Student: The target is a bacterial co-chaperone DjlA N-terminal domain-containing protein: MIKNLFKKQKKESQNNKNILIIALLVHAAKIDENYTEIEKDIIKKVIMQLNQINLDESEKLLKLAEKKEEESNQIVEFTREIKKYSMEFRLKIIEIIWKIVYSDDTSDIYESNLIRRICGLLYIPDKYNGIIRTKVKNIEKKI

The starting antibody Fv, numbered sequentially along each chain, is: VH: QVQLVQSGAEVRKPGASVKVSCKASGDSFTNYVVSWVRQAPGQGLEWMGSIATMFGTSAYAQKFQGRVTITADESTSTAYMELSSLRSEDTAIYYCARSVLFFNPSSSWGKGTLVTVSS VL: DIQMTQSPSTLSASIGDRVTITCRASEGVSNSLAWYQQKPGKAPKLLIYKASRLASGAPSRFSGSGSGTDFTLTISSLQPDDFATYYCQQLLARPHTFGGGTKLEIK

Predicted structure:
Amino acid sequence: MIKNLFKKQKKESQNNKNILIIALLVHAAKIDENYTEIEKDIIKKVIMQLNQINLDESEKLLKLAEKKEEESNQIVEFTREIKKYSMEFRLKIIEIIWKIVYSDDTSDIYESNLIRRICGLLYIPDKYNGIIRTKVKNIEKKI
Amino acid sequence: QVQLVQSGAEVRKPGASVKVSCKASGDSFTNYVVSWVRQAPGQGLEWMGSIATMFGTSAYAQKFQGRVTITADESTSTAYMELSSLRSEDTAIYYCARSVLFFNPSSSWGKGTLVTVSS
Amino acid sequence: DIQMTQSPSTLSASIGDRVTITCRASEGVSNSLAWYQQKPGKAPKLLIYKASRLASGAPSRFSGSGSGTDFTLTISSLQPDDFATYYCQQLLARPHTFGGGTKLEIK
């Protein structure tokens, strides 16, 4: 009985951190005020992997993350928890953000500045950001 | 390269439970999905379930729902699969397999754990 | 669940042959498809991921093609080391189902 209560509490705390990661991705998708279905699809795939769920359930979690992003005033609310994860994971988050940014075949100064700021808040050196950007841009060209 | 070290062979009676462990060495444990796949003698591969180690979130094939529990212990870099209410049909080699979180299939596999259920 | 059907179930071929193995999904899985090699008494080894991408450490004679429902694993010139059973796996929807396997026997 008590063991199950502690497991439920730990799972809810981890779900809150999960929601913050996804809210950061939603924020990146919204920066140019053009939040597309392609960007939502990218974010749903992230939700599916992190939570080990299929598409239908991922749509419910996306809506929760969208609400959290809308209620938040500061990007630091999202990045504070994420910076505690491994360098490998933080780099994957940056890669996903670049995929979101390049999904509409445009990249502008607002998106580049946001991602550089996120990298700073996540302690990611500029050279890694540049490598990831180039990797993602080359993939998008082939499509 | 990460190595996945699985616990040793097990023999059980029908109706019992078995818990198989899978320890990752050399890497951060939190960035992976660990999947459990079994193979009955002379049969193919069967996906049982998985866990995203960052949050301990698990999924199970419906065939095993209610009998299988997949967990992870971050402090020891170990994933577990527990199968209850064992039947002779559960005699198989049980593999753990690891994939990198997001987009990759399982690139590292344990050597397997033979579980024998004898009537 | 998405069913994965492999054919043939057994294939005999000579060293140097070009070999193809097929895998069909009951529903579209986009490019979320992997191929594995398994030798007797050993764990499976990843060969191909995302339908067509060669895994690190896999020989370049292996290639994959297809998308949606129909997929092919090709060995361009069969070597003695390629005696094994080959499995496809879809990774689009949980459960991540495997095909029934193709046993490749070298004549």

Tutor: Every structure and outcome here comes from computational prediction of the interface, not from measurement.

Student: With H: and L: marking the binder's heavy and light chains, and target residues unprefixed, might the variant with R to F at position L:94 bind more poorly?

Tutor: No; it is predicted to bind better. Arginine rests against Q52 and hydrogen-bonds to the I53 backbone. Phenylalanine gives up that bond but lies against Q52, I53 and N54, keeping the backbone bond to N54 as the pose shifts. A broad ring seems to suit this loop, and the change is kept.

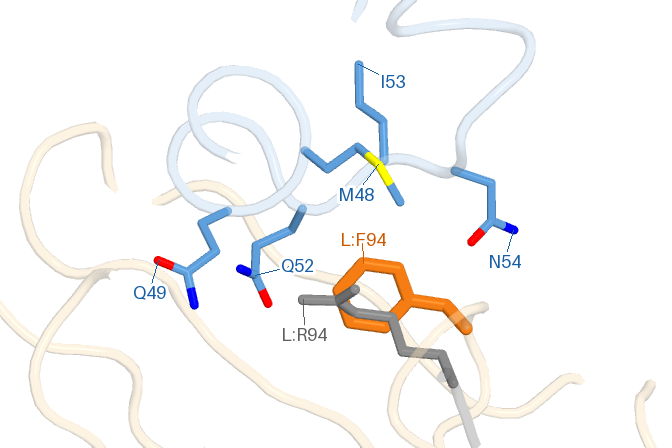
R to F at L:94 beside Q52, I53 and N54, with the old side chain gray, the new orange and the target blue. Dashes in these pictures mark polar contacts in a single prediction; the text goes by what most predictions agree on, which may be fewer bonds.

Student: What would you expect from T to S at position H:30 with L to Y at position L:92?

Tutor: Expect much weaker binding. H:T30 only grazes E88, K92 and K135, as L:L92 does M48. The variant has no reliable pose, and such faint contacts don't explain why.

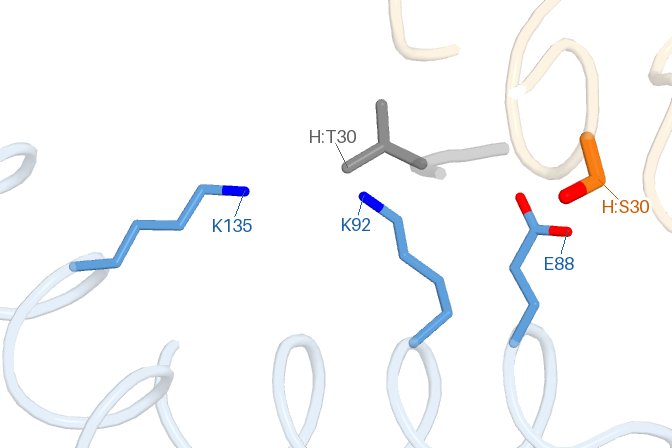
T to S at H:30, overlaid on the earlier pose near E88, K92 and K135.

Student: Can the variant with L to P at position H:101 out-bind the running best?

Tutor: No, it is predicted to fall short. Leucine lies against Q49 and K92, whereas proline just brushes Q49, and neighboring H:F102 trades K99 for L50. Proline's shorter reach and constrained backbone may both hurt.

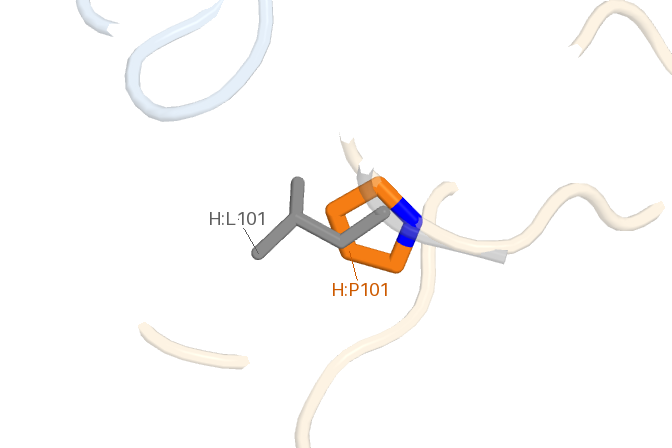
L to P at H:101, with the old binder overlaid on the new pose.

Student: Is N to W at position H:31 expected to increase affinity?

Tutor: No; a decrease is expected. Asparagine skims E88, F89 and K92. Tryptophan meets I42 and K99, with a backbone bond to Q49, but in a different pose, suggesting its bulk doesn't fit the earlier arrangement.

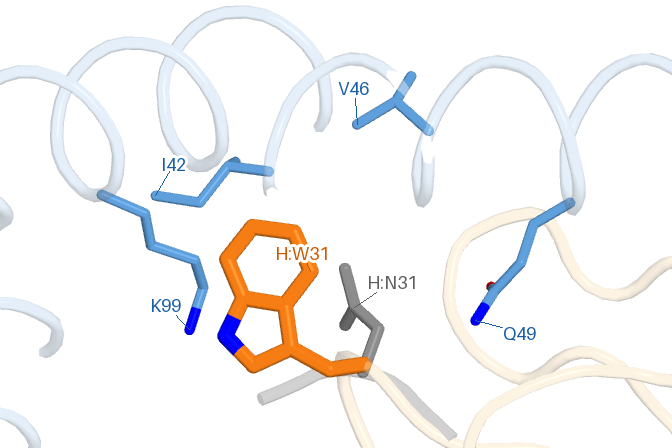
N to W at H:31 in the new pose, near I42, Q49 and K99.

Student: Is S to D at position H:50, with F to L at position L:94, likely to make the binder stickier?

Tutor: No, it is predicted to be far less sticky, with no dependable pose. Both original residues engage Q52, the serine through a hydrogen bond. Adding charge or removing the ring could disrupt that grip.

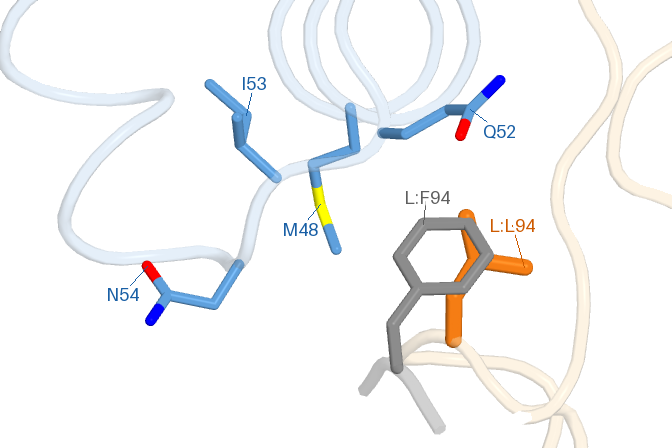
F to L at L:94 beside Q52, I53 and N54.

Student: Might T to A at position H:30, with L to Y at position L:92, give poorer binding?

Tutor: Yes, much poorer binding is expected. Two marginal contacts change, and again no credible pose emerges. The shared tyrosine is a suspect, but it never appears without a change at H:30.

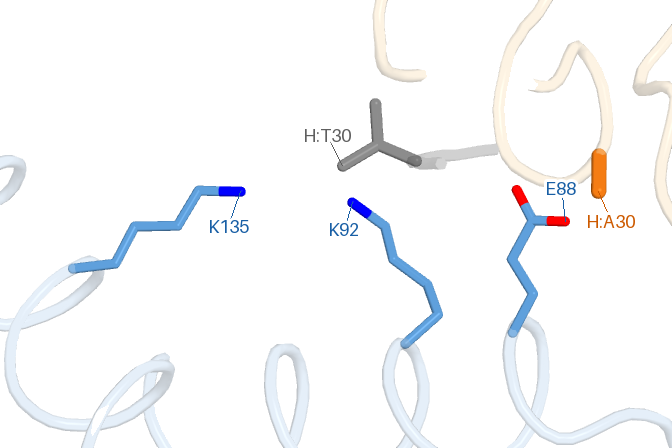
T to A at H:30, overlaid on the earlier pose near E88, K92 and K135.

Student: What would you expect from S to T at position H:28 with A to N at position L:93?

Tutor: Expect stronger binding, probably. Asparagine settles against N54, which alanine hardly reaches, while H:28 loses its faint touch on E88. The pose shifts: H:T30 meets K92, and H:N31 bonds to the K92 backbone and contacts I96, though H:F102 leaves V46 and I96. Neither change can be credited alone, and both carry forward.

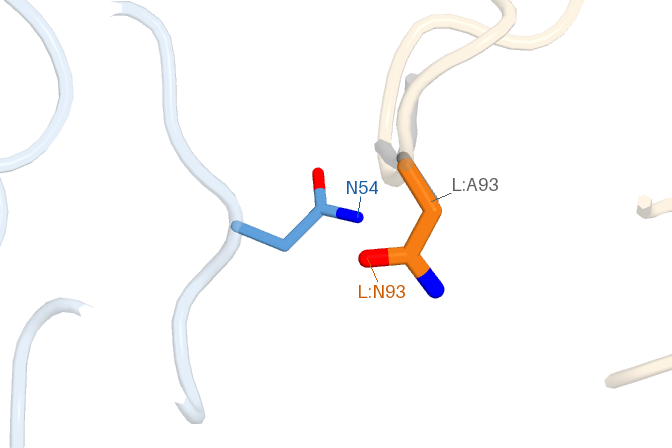
A to N at L:93 in the new pose, beside N54.

Student: Can the variant with H to R at position L:96 out-bind the running best?

Tutor: No, it falls far short in the prediction. Neither residue steadily touches the target, yet the pose moves, and H:T30 and H:N31 lose K92. The longer, charged side chain presumably acts indirectly.

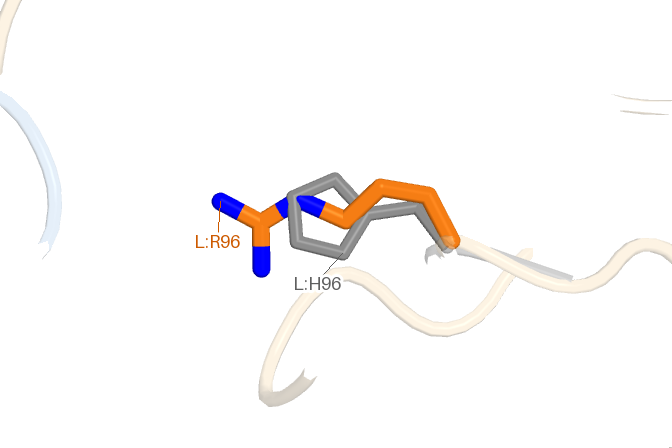
H to R at L:96, with the old binder overlaid on the new pose.

Student: Is V to A at position H:33, with N to H at position L:93, expected to increase affinity?

Tutor: No; a large decrease is expected. Alanine loses valine's light touch on Q49 and Q52, and histidine only grazes N54. The binder also shifts, taking H:T30 and H:N31 off K92, which may account for much of the cost.

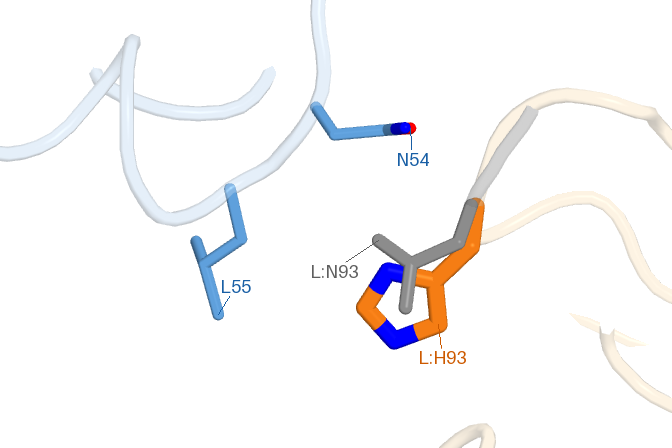
N to H at L:93 in the new pose, beside target N54 and L55.

Student: Is N to K at position H:31, with Y to R at position L:49, likely to make the binder stickier?

Tutor: No, predicted binding is about unchanged. Arginine keeps tyrosine's contact with I143 and adds a salt bridge to E140. Lysine loses asparagine's hydrogen bonds and sits near the similarly charged K135. Gain and loss may cancel, and neither change is kept.

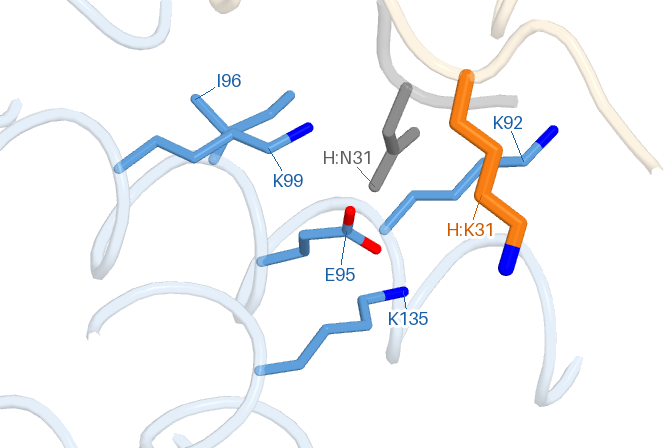
N to K at H:31 near K92, I96, K99 and K135.

Student: Might F to K at position H:103, with A to K at position L:55, give poorer binding?

Tutor: Yes, far poorer binding is expected, without a trustworthy pose. Phenylalanine leans on K45, so lysine there could be repelled. The alanine scarcely reaches I143, but its replacement may contribute too.

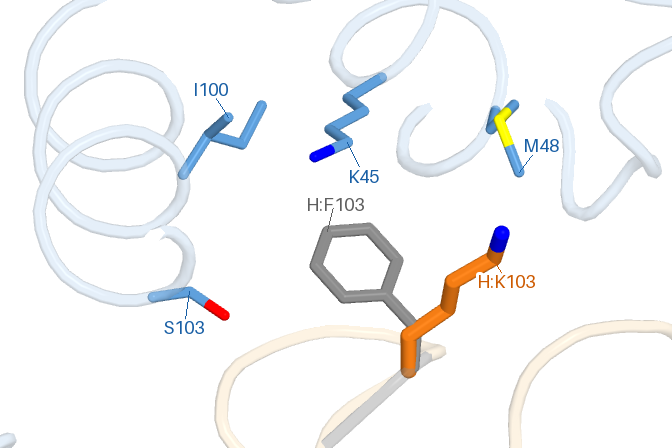
F to K at H:103, overlaid on the earlier pose near K45 and M48.

Student: What would you expect from S to P at position H:50 with S to E at position L:56?

Tutor: Expect much weaker binding. H:S50 hydrogen-bonds to Q52, and L:S56 to the backbones of K142 and I143. Proline lacks the hydroxyl, and glutamate may be too long, though there is no reliable pose to check.

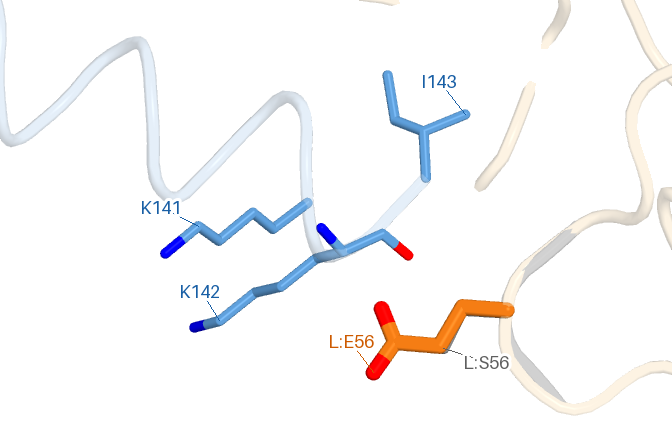
S to E at L:56, overlaid on the earlier pose near K142 and I143.

Student: Can the variant with N to V at position H:31 and L to V at position H:101 out-bind the running best?

Tutor: No, it is predicted to fall far short, and its placement is uncertain. Valine cannot make asparagine's side-chain bond to the K92 backbone, and may be too short to span Q49, K99 and I100 as leucine does.

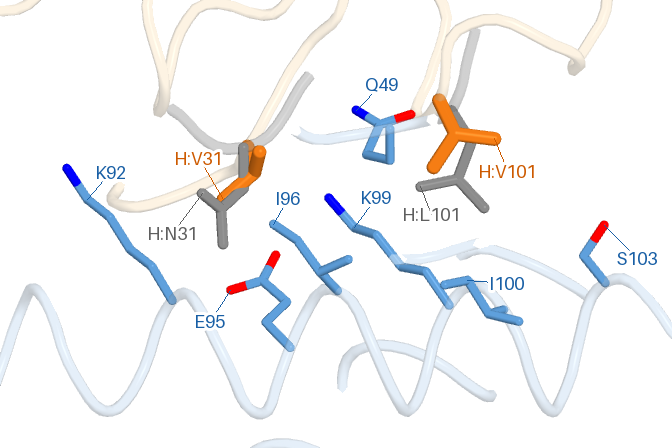
N to V at H:31 and L to V at H:101, overlaid on the earlier pose near Q49, K92 and K99.

Student: Is A to L at position H:52, with L to V at position H:101, expected to increase affinity?

Tutor: No; a decrease is expected. H:52 moves from Q52 to L50, while H:V101 only skims Q49 and K92. The shifted pose also pulls H:T30 and H:N31 from K92. This fits a need for reach at H:101, although added bulk at H:52 could matter.

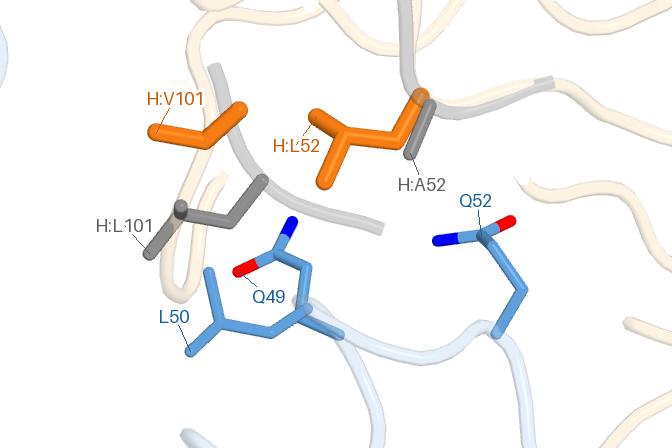
A to L at H:52 and L to V at H:101 in the new pose, near target Q49, L50 and Q52.

Student: Is S to Y at position L:56, with F to S at position L:94, likely to make the binder stickier?

Tutor: No, expect it to be much less sticky, with no convincing pose. Tyrosine may crowd the spot where serine bonds to K142, while serine at L:94 probably cannot cover Q52 through N54 like the ring.

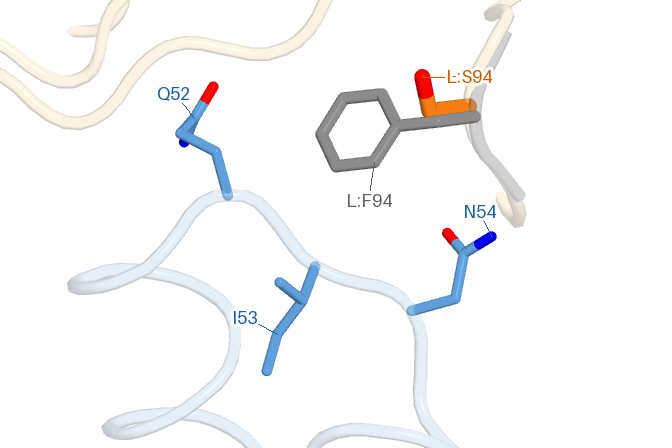
F to S at L:94, overlaid on the earlier pose beside Q52, I53 and N54.

Student: Might F to Y at position H:103, with N to F at position H:104, give poorer binding?

Tutor: Yes, much poorer binding is expected. Tyrosine adds a hydroxyl to the ring against K45, and phenylalanine cannot replace asparagine's hydrogen bond to S103. With the pose unresolved, either could be responsible.

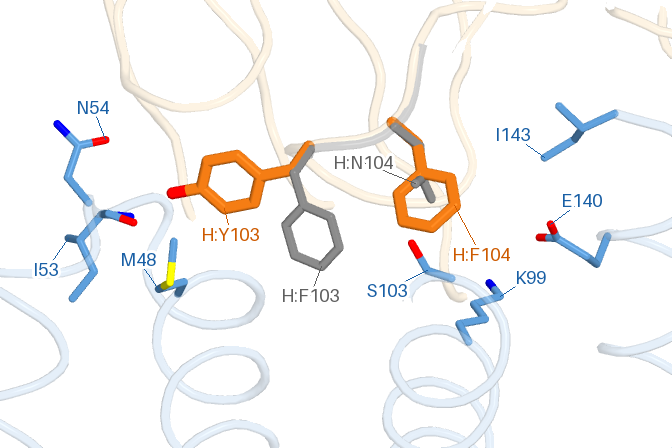
F to Y at H:103 and N to F at H:104, overlaid on the earlier pose near M48, K99 and S103.

Student: What would you expect from I to L at position H:51 with S to R at position L:56?

Tutor: Expect far weaker binding, with no dependable pose. H:I51 hardly meets Q52 but might support its own loop. Arginine may not fit serine's place against K142 and I143, although no variant changes L:56 alone.

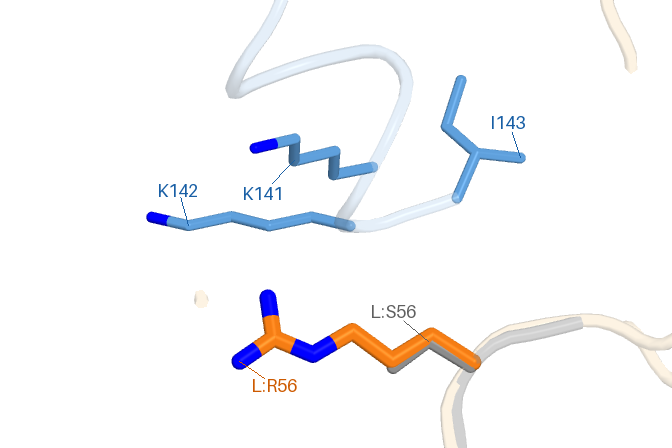
S to R at L:56, overlaid on the earlier pose near K141, K142 and I143.

Student: Which design comes out best?

Tutor: The one combining R to F at position L:94, S to T at position H:28 and A to N at position L:93. It is predicted to bind far better than the start, with moderate confidence in its interface: VH: QVQLVQSGAEVRKPGASVKVSCKASGDTFTNYVVSWVRQAPGQGLEWMGSIATMFGTSAYAQKFQGRVTITADESTSTAYMELSSLRSEDTAIYYCARSVLFFNPSSSWGKGTLVTVSS VL: DIQMTQSPSTLSASIGDRVTITCRASEGVSNSLAWYQQKPGKAPKLLIYKASRLASGAPSRFSGSGSGTDFTLTISSLQPDDFATYYCQQLLNFPHTFGGGTKLEIK

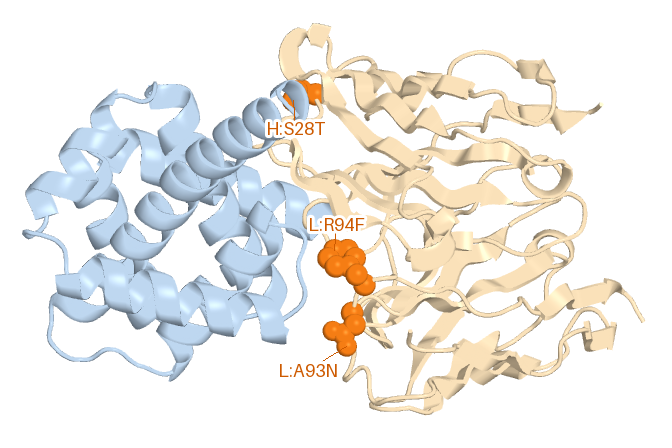
The final complex, with the target pale blue, the binder pale orange and changed side chains as orange spheres.

Student: What does this target want from a binder?

Tutor: The predictions favor covering the Q52 to N54 loop with phenylalanine at L:94, the one gain isolated by a single change, alongside asparagine at L:93 and a small hydrogen-bonding serine at H:50.

Against the helices, they favor substantial hydrophobic side chains: H:L101 on Q49, K99 and I100, and H:F103 on K45. H:M54 and H:F55 around F89, and H:F102 on M48 and Q49, also carry the modelled interface, though they are never varied.

Compact polar residues supply hydrogen bonds: H:N31 to K92, H:N104 to S103 and L:S56 to K142. Salt bridges join H:E74 to K92, and L:K50 and L:R53 to D105.

The predictions disfavor proline at H:101, tryptophan at H:31 and arginine at L:96, even though that position has no steady target contact. More tentatively, because the evidence comes from paired changes, they argue against enlarging the bonding serines or placing positive charge beside the target's lysines.